# Designing a minibinder for Xenopus phospho2

Let's begin with a tryptophan. It sits in a helix of our target, the probable phosphatase phospho2 from Xenopus tropicalis, where it joins nearby tyrosines to offer a binder an aromatic surface. Every structure and binding outcome we consider comes from a computer prediction, and none from an experiment.

Here is the target: MKTLLVFDFDHTIINDNSDTWIVQCVPGKKLPNGLQNSYEKGKWTEYMGRVFSYLGEQGIREEDMKRIMIAIPYTPGMTDLLHFIGQNKDSFDCIIISDSNTIFIDWILTHANVHNVFDKVFTNPAAFDSVGNLTVQNFHVHHCTTCPTNLCKKKVLEEFVAKQSSNSAHYSKIVYVGDGGNDLCPVTFLKKGDIAMPRAGYTLDKHIAKDVTLVDSTISVWSTGAEILSHLKLLLEH

And here is our starting binder, 64 residues long: GLTPAELFSREFDAFEATLPKFKTKEEKAKAFEKAKKRAKKAIGDEIDDELEALFEIQEHLRVN

Backbone model:
Amino acid sequence: MKTLLVFDFDHTIINDNSDTWIVQCVPGKKLPNGLQNSYEKGKWTEYMGRVFSYLGEQGIREEDMKRIMIAIPYTPGMTDLLHFIGQNKDSFDCIIISDSNTIFIDWILTHANVHNVFDKVFTNPAAFDSVGNLTVQNFHVHHCTTCPTNLCKKKVLEEFVAKQSSNSAHYSKIVYVGDGGNDLCPVTFLKKGDIAMPRAGYTLDKHIAKDVTLVDSTISVWSTGAEILSHLKLLLEH
Amino acid sequence: GLTPAELFSREFDAFEATLPKFKTKEEKAKAFEKAKKRAKKAIGDEIDDELEALFEIQEHLRVN
């Protein structure tokens, strides 16, 4: 039986946030006040859609956005970790569950030649429309009261594991690697034999530290991809 | 009372009005850190992933 590796993207695989990094495309480094102040809680994807429309109205083209996005830094040690996973796919299935979008993740992973490491990428669908503007939609509709409107990571993880089980693919262990508050919900899906890996000093780490009873799995805090890599090497030895 | 998003907007609208006073990147960066600290203090313990992203947007726009 394989181990399932589940990664968040922003501040986990990459060392910044893709939805905030893109604003470096904004002409004059200033969003109009009306746009800047239009954010509403729980409607992040709609807000990003308005930002992307603004970029298109200002003449920012797909190639301009791609140039910025592929310059985003990977988390220290993450590239070596992803290469190791890719060399051991007989032992690991690997997925991303992210509040980013399909276009940004595809660009960033393809540029670093690590896209094939991931068996599935679950994220908000995005596409360039007929006039060249980037659009983004919510990944699904869900009824979780604590998750962002666009995506409940726990629902995605539960459904993926259930689908794999229906295809006779059973995992002996699930390892969840993340940083944010929206990673707590999927971490509560993990069982005692699984591993939650919160990024040191980030929101997920702090939430778990406040109440460790929320998590049934073991907890292994990480700061670099090298620490995650060391864990995976030990899993292969046992 | 004001929501966390409204508090963020108010603090950063006020910060933006002060930008013409500053002549150097160092002065702008220092002013940004003060504005961020005030905004986070006003919002309190309810700063979530989305609000952190709003602070990061302002950092990418105004400091970097």

That tryptophan is the target's Trp44. The binder's third helix runs across it, reaching from target Gly180 at one end to target Val23, Val26 and Leu31 at the other. The binder's first helix lies near target Lys30, Asn37 and Tyr39. All mutations are in the binder, and each design is made from, and compared with, the best design so far.

1. We start with Ser9 to Asn and Phe22 to Tyr. Ser9, in the first helix, hydrogen bonds to target Asn37, while Phe22, in a loop, has no lasting contact with the target. The result is a better predicted binder, and we keep both mutations. Asn9 rests against Asn37 without the hydrogen bond, Tyr22 stays out of the interface, and binder Asp48 gains a salt bridge to target Lys41. These contacts do not clearly explain the gain, and neither mutation can take the credit alone.

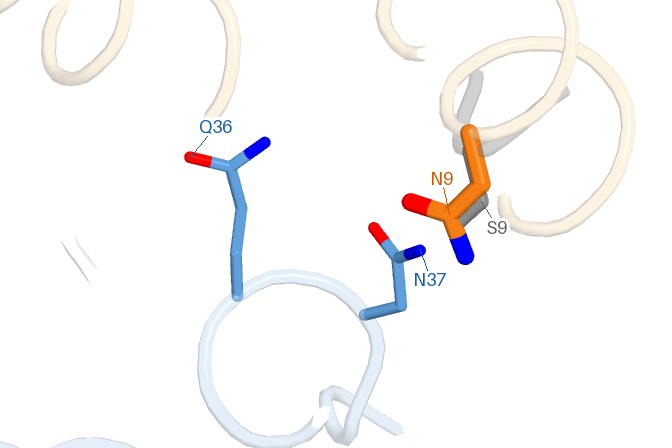
Ser9 to Asn beside target Gln36 and Asn37, with the old side chain gray, the new one orange and the target's residues blue. Only one of the repeated predictions is pictured each time, with dashes for its possible hydrogen bonds; the description keeps to bonds found in a majority of the models.

2. Next come Ile57 to Leu and Arg62 to Leu, both in the third helix. Ile57 lies against target Thr20 and Val23, and Arg62 has no steady partner in the current model. Predicted affinity is about the same, so neither is kept. Leu57 reaches the same residues, and Leu62 only grazes target Lys29. Position 57 seems to accept either hydrophobic shape.

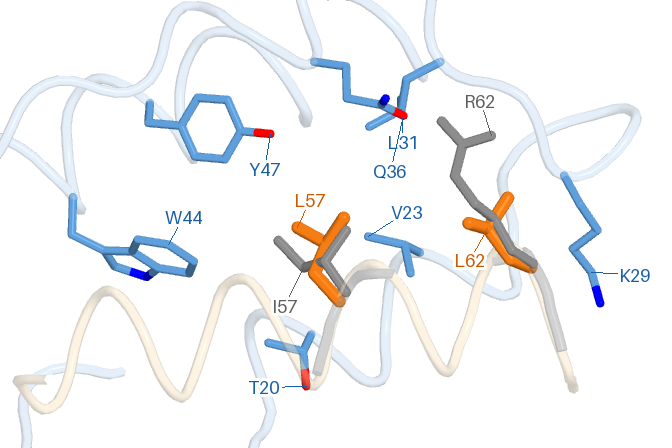
Ile57 to Leu and Arg62 to Leu, with target Thr20, Val23, Lys29 and Trp44.

3. Now take Glu16 to Trp and Glu50 to Phe. Glu16, in the first helix, forms a salt bridge with target Lys30. Glu50, in the third, sits against target Tyr39 and Trp44 and hydrogen bonds to Tyr39 and the Gly42 backbone. This design ranks far lower, and we drop it. The calculation cannot place the binder reliably, so we have no new contacts to read. Phenylalanine cannot make glutamate's hydrogen bonds, which is a plausible cause, but the bulky Trp16 may also contribute.

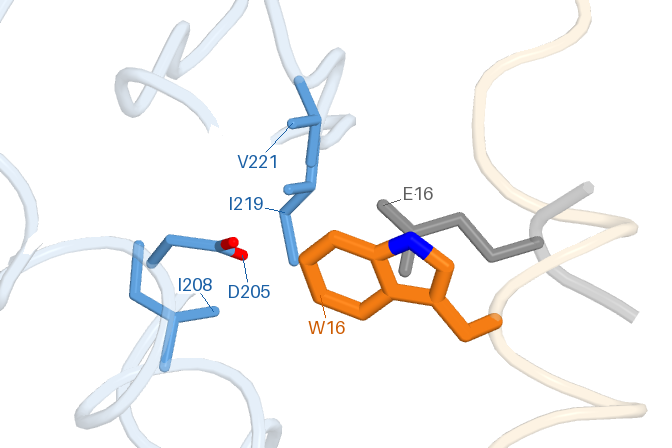
Glu16 to Trp, with the old binder laid onto the new pose beside target Asp205, Ile208, Ile219 and Val221.

4. Consider Leu61 to Arg on its own. Late in the third helix, Leu61 nestles among target Val23, Val26, Lys29 and Leu31. The predicted loss is large, so leucine stays. Arg61 leaves the hydrophobic residues, lies along target Lys29 and Lys30, and hydrogen bonds to the Gly28 backbone. Most likely that bond cannot repay the lost nonpolar packing, especially with a positive charge now beside lysines.

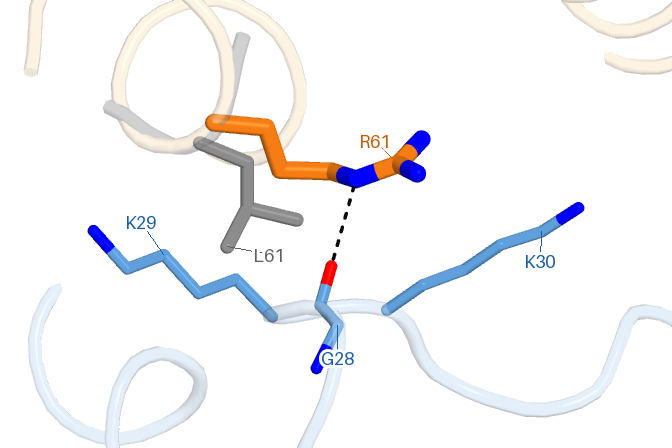
Leu61 to Arg, with the old binder laid onto the new pose beside target Gly28, Lys29 and Lys30.

5. Back in the first helix, we have Ala5 to Leu. The alanine touches target Tyr39. Predicted affinity is slightly higher, and this becomes the best design so far. Leu5 meets the same tyrosine, perhaps covering more of its ring. Binder Asn9 also gains hydrogen bonds to target Gln36 and Asn37, while binder Asp13 and Asp48 lose polar contacts, so the small gain may reflect a general resettling.

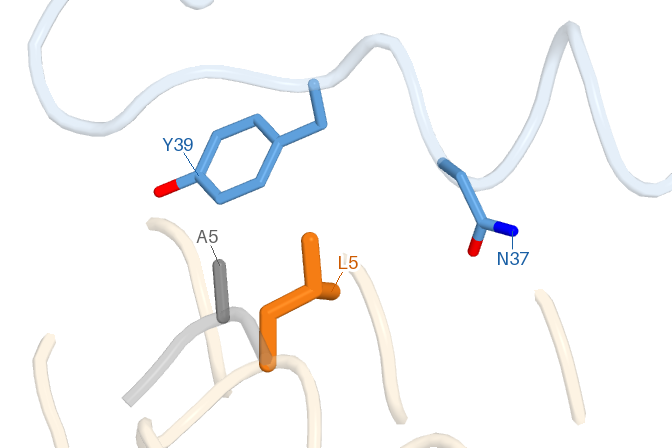
Ala5 to Leu, with target Asn37 and Tyr39.

6. What about His60 to Tyr with Arg62 to Leu? His60, in the third helix, hydrogen bonds to target Asp16 and Thr20 and leans on Trp21. Arg62 now bonds to the backbone of target Lys29, close to the like charge of Lys30. The ranking hardly moves, and we keep neither. Tyr60 retains the bond to Asp16 and spreads onto target Val23 and Gln24, while Leu62 loses touch with the target. A broader footprint at position 60 brings no net benefit in this pairing.

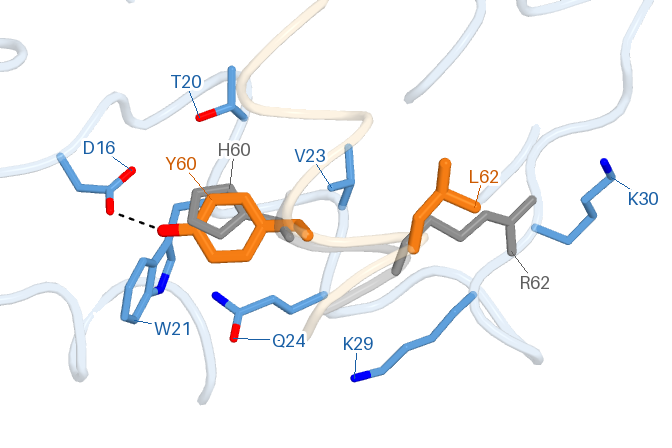
His60 to Tyr and Arg62 to Leu, with target Asp16, Thr20, Trp21, Gln24 and Lys29.

7. Staying in that helix, we try Gln58 to Leu and Arg62 to Trp. Gln58 hydrogen bonds to target Gln36, and Arg62 to the backbone of target Lys29. The calculation has no clear preference, so the best design so far stands. Leu58 merely brushes Gln36, and Trp62 skims Lys29 and Gln36. Both hydrogen bonds disappear without evident cost, which suggests that they contribute little.

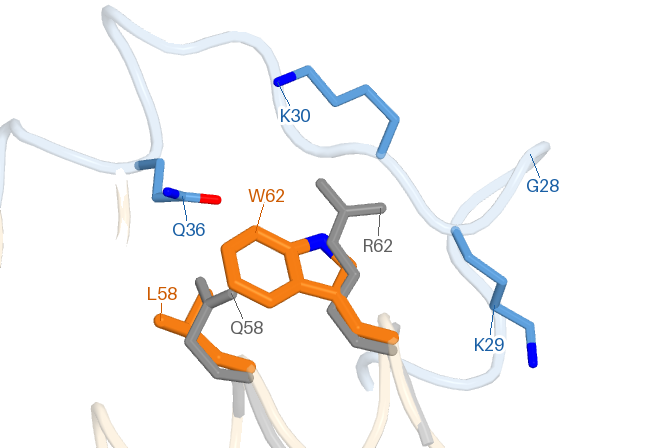
Gln58 to Leu and Arg62 to Trp, with target Gly28, Lys29, Lys30 and Gln36.

8. Here we pair Ala53 to Gly with Gln58 to Met. Ala53, also in the third helix, sits against target Trp44, and Gln58 has its bond to target Gln36. This design ranks higher, and both mutations go forward. Gly53 makes only faint contact with target Thr20 and Trp44, as does Met58 with Gln36, while binder Asp49 gains a hydrogen bond to target Thr203. Perhaps removing a methyl group lets the helix settle differently, but we cannot separate the two mutations.

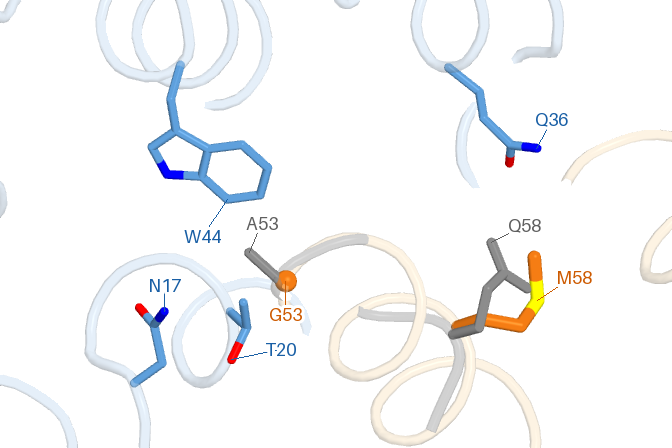
Ala53 to Gly and Gln58 to Met, with target Asn17, Thr20, Gln36 and Trp44.

9. Now come Gly53 to His and, a helical turn along, Glu56 to Leu. Gly53 is just within reach of target Thr20 and Trp44. Glu56 hydrogen bonds to target His11 and Thr20, though it lies near the negative Asp16. We get a far poorer predicted binder and discard it. His53 presses against Thr20 and Trp44, Leu56 touches Thr20 without the hydrogen bonds, and binder Asp49 loses its hold on target Gly180, Gly181 and Thr203. Crowding at 53, lost polar bonds at 56, or both could be responsible.

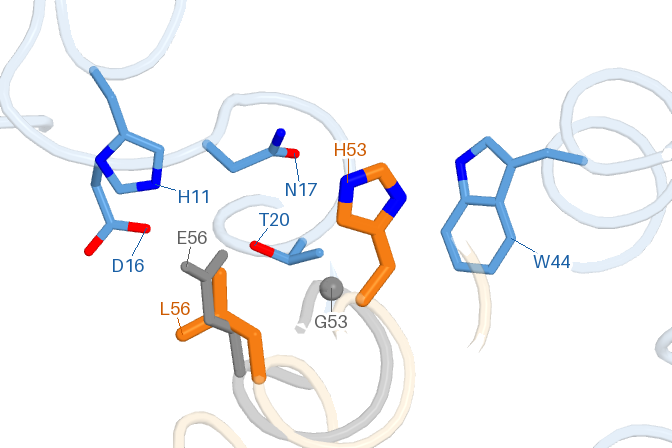
Gly53 to His and Glu56 to Leu, with target His11, Asp16, Thr20 and Trp44.

10. We turn to Asp49 to His and Met58 to Leu. Early in the third helix, Asp49 rests on target Gly180 and hydrogen bonds to Thr203 and the Gly181 backbone. Met58 grazes target Gln36. Predicted affinity is lower, and neither is kept. His49 gives up aspartate's contacts and lies against target Asn182, whereas Leu58 behaves much like methionine. That points to position 49 as the likelier cause, since a small carboxylate is well suited to backbone amides and hydroxyl groups.

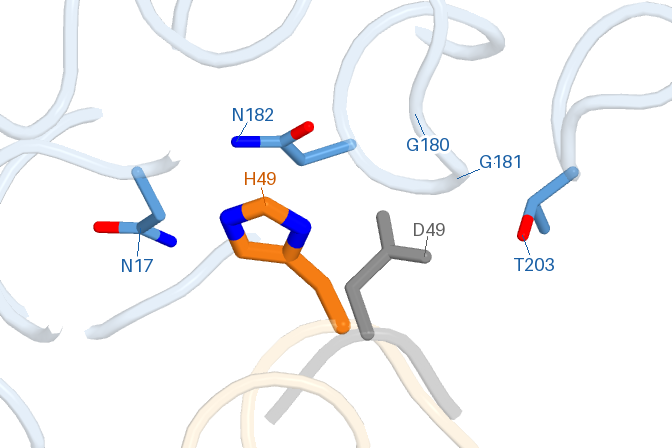
Asp49 to His, with target Gly180, Gly181, Asn182 and Thr203.

11. The next pair is Lys34 to Glu and His60 to Lys. Lys34, in the second helix, has no regular target partner. His60 bonds to target Asp16 and touches Thr20, Trp21 and Gln24. There is little predicted gain or loss, so we carry neither forward. Glu34 also stays clear of the target, while Lys60 forms a salt bridge with Asp16 and lies along Thr20, Trp21 and Val23. Histidine, tyrosine and lysine apparently all serve here, each combining a hydrogen bond donor with some packing surface.

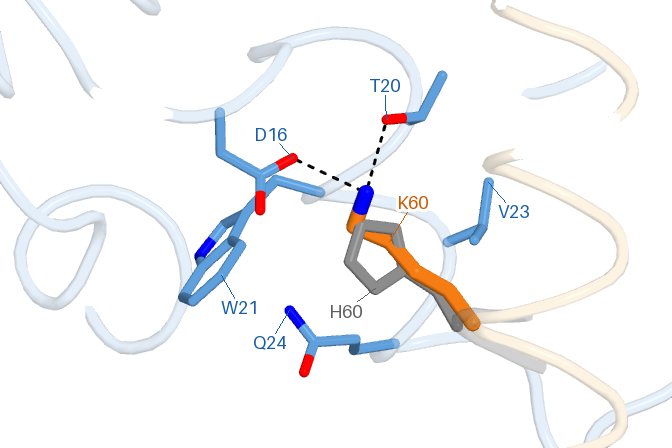
His60 to Lys, with target Asp16, Thr20, Trp21, Val23 and Gln24.

12. At the binder's tail, we try Arg62 to Leu and Asn64 to Asp. Arg62 bonds to the backbone of target Lys29, and Asn64 lightly touches target Gln24 and Lys29. This design ranks about level with the best design so far, which remains in place. Leu62 scarcely reaches Lys29, and Asp64 is as loosely engaged as asparagine was. The tail appears to bear little of the load.

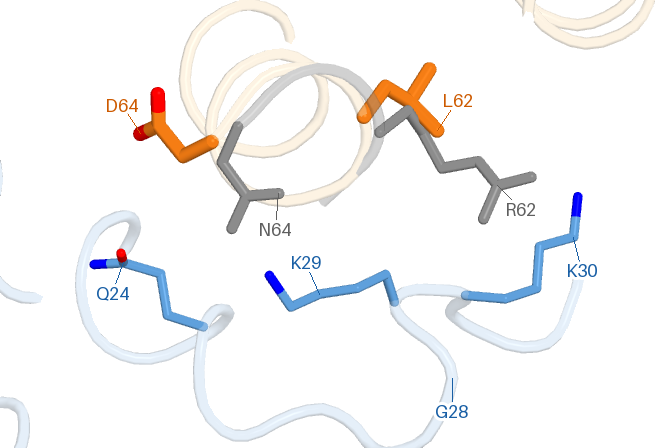
Arg62 to Leu and Asn64 to Asp, with target Gln24, Gly28, Lys29 and Lys30.

13. Now Glu46 to Asp accompanies Arg62 to Leu. Glu46, in the loop before the third helix, has no settled target contact, and Arg62 has its backbone bond to target Lys29. The pair is disfavored by the calculation and set aside. Asp46 gains a salt bridge to target Lys210, and Leu62 again grazes Lys29. Since earlier designs with Leu62 hold level, suspicion falls on Asp46 or the combination, but the contacts offer no clear explanation.

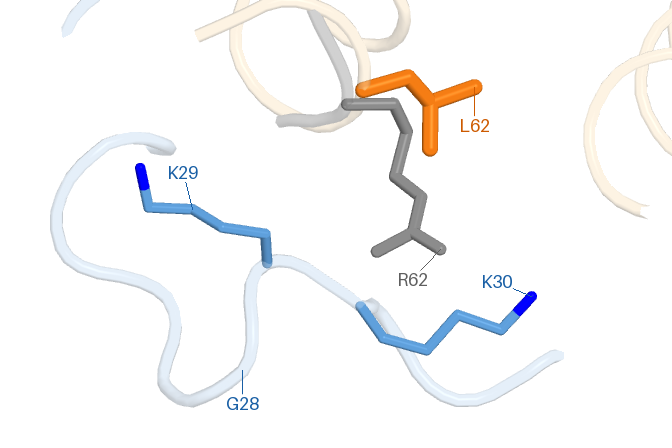
Arg62 to Leu, with target Gly28, Lys29 and Lys30.

14. Take Glu16 to Gln together with Arg62 to Gln. Glu16 by now has only slight contact with target Lys30, while Arg62 bonds to the neighboring Lys29 backbone. The outcome is a predicted loss, and we keep neither. Yet Gln16 hydrogen bonds to Lys30, and Gln62 preserves the backbone bond, so the contacts do not account for it. Weaker attraction to the target's lysine-bearing loop, once position 16 is neutral, is one possibility.

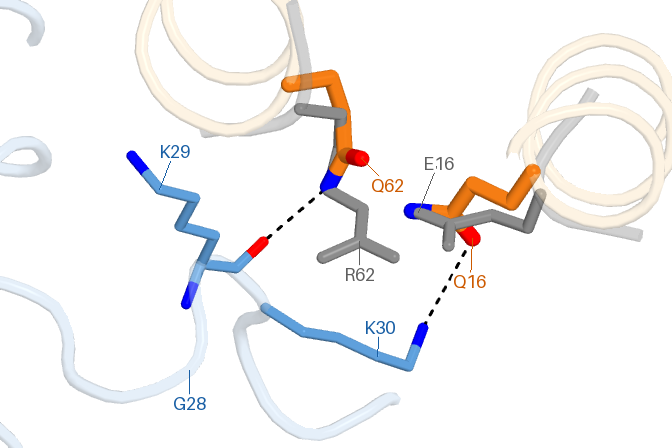
Glu16 to Gln and Arg62 to Gln, with target Gly28, Lys29 and Lys30.

15. Here we have Leu61 to Val and Asn64 to Asp. Leu61 sits among target Val23, Val26, Lys29 and Leu31, and Asn64 skims target Gln24 and Lys29. Predicted affinity is slightly lower, so neither goes forward. Val61 keeps most of leucine's neighbors but trades target Leu31 for Lys30, while Asp64 remains peripheral. Valine probably has suitable chemistry with a little too short a reach, which fits the much larger loss with arginine.

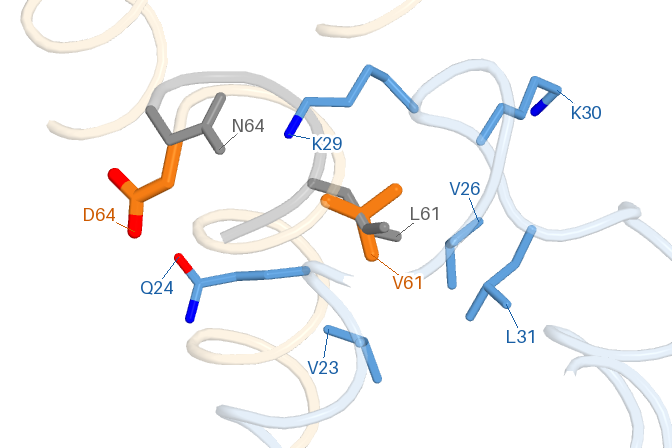
Leu61 to Val and Asn64 to Asp, with target Val23, Gln24, Val26, Lys29 and Leu31.

The best design overall is design 8, which carries Ala5 to Leu, Ser9 to Asn, Phe22 to Tyr, Ala53 to Gly and Gln58 to Met. It is a far better predicted binder than the start, and its interface is modelled with confidence.

Here is its sequence: GLTPLELFNREFDAFEATLPKYKTKEEKAKAFEKAKKRAKKAIGDEIDDELEGLFEIMEHLRVN

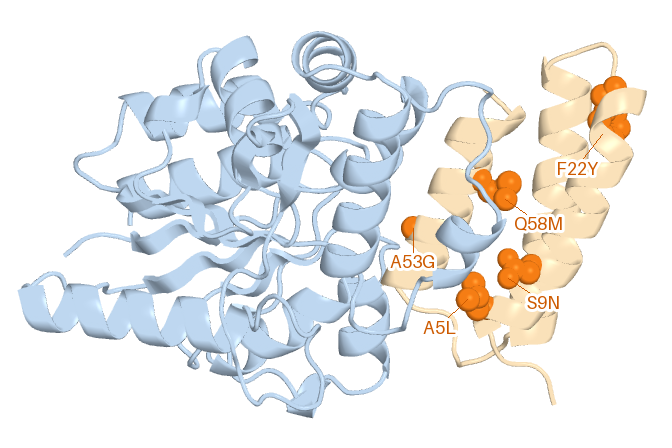
The whole final complex, with the target pale blue, the binder pale orange and the side chains that differ from the start as orange spheres.

So what does this target want? The predictions favor an interface carried by the binder's third helix, with acidic hydrogen bond acceptors set among hydrophobic side chains. Asp49 reaches target Gly181 and Thr203, Glu50 reaches target Tyr39 and Gly42, and Glu56 reaches target His11 and Thr20. Every design replacing one of these acids ranks lower, though always with a second mutation present. On the nonpolar side, Leu54 covers target Tyr39 and Trp44, and isoleucine or leucine at 57 meets target Thr20 and Val23. The clearest preference is for leucine at 61, against target Val23, Val26 and Leu31.

Around that core, the predictions favor a very small residue at binder position 53, facing target Trp44, at least with methionine at 58. Position 60 accepts several side chains that can donate a hydrogen bond to target Asp16. In the first helix, leucine at 5 gives a slight predicted gain, and Asn9 supplies polar contacts to target Gln36 and Asn37. No design with a change at 62 or 64 shows a predicted gain. The calculation argues against a positive charge at 61 and, less directly, against bulk at 53 or giving up the acids at 16, 49, 50 and 56.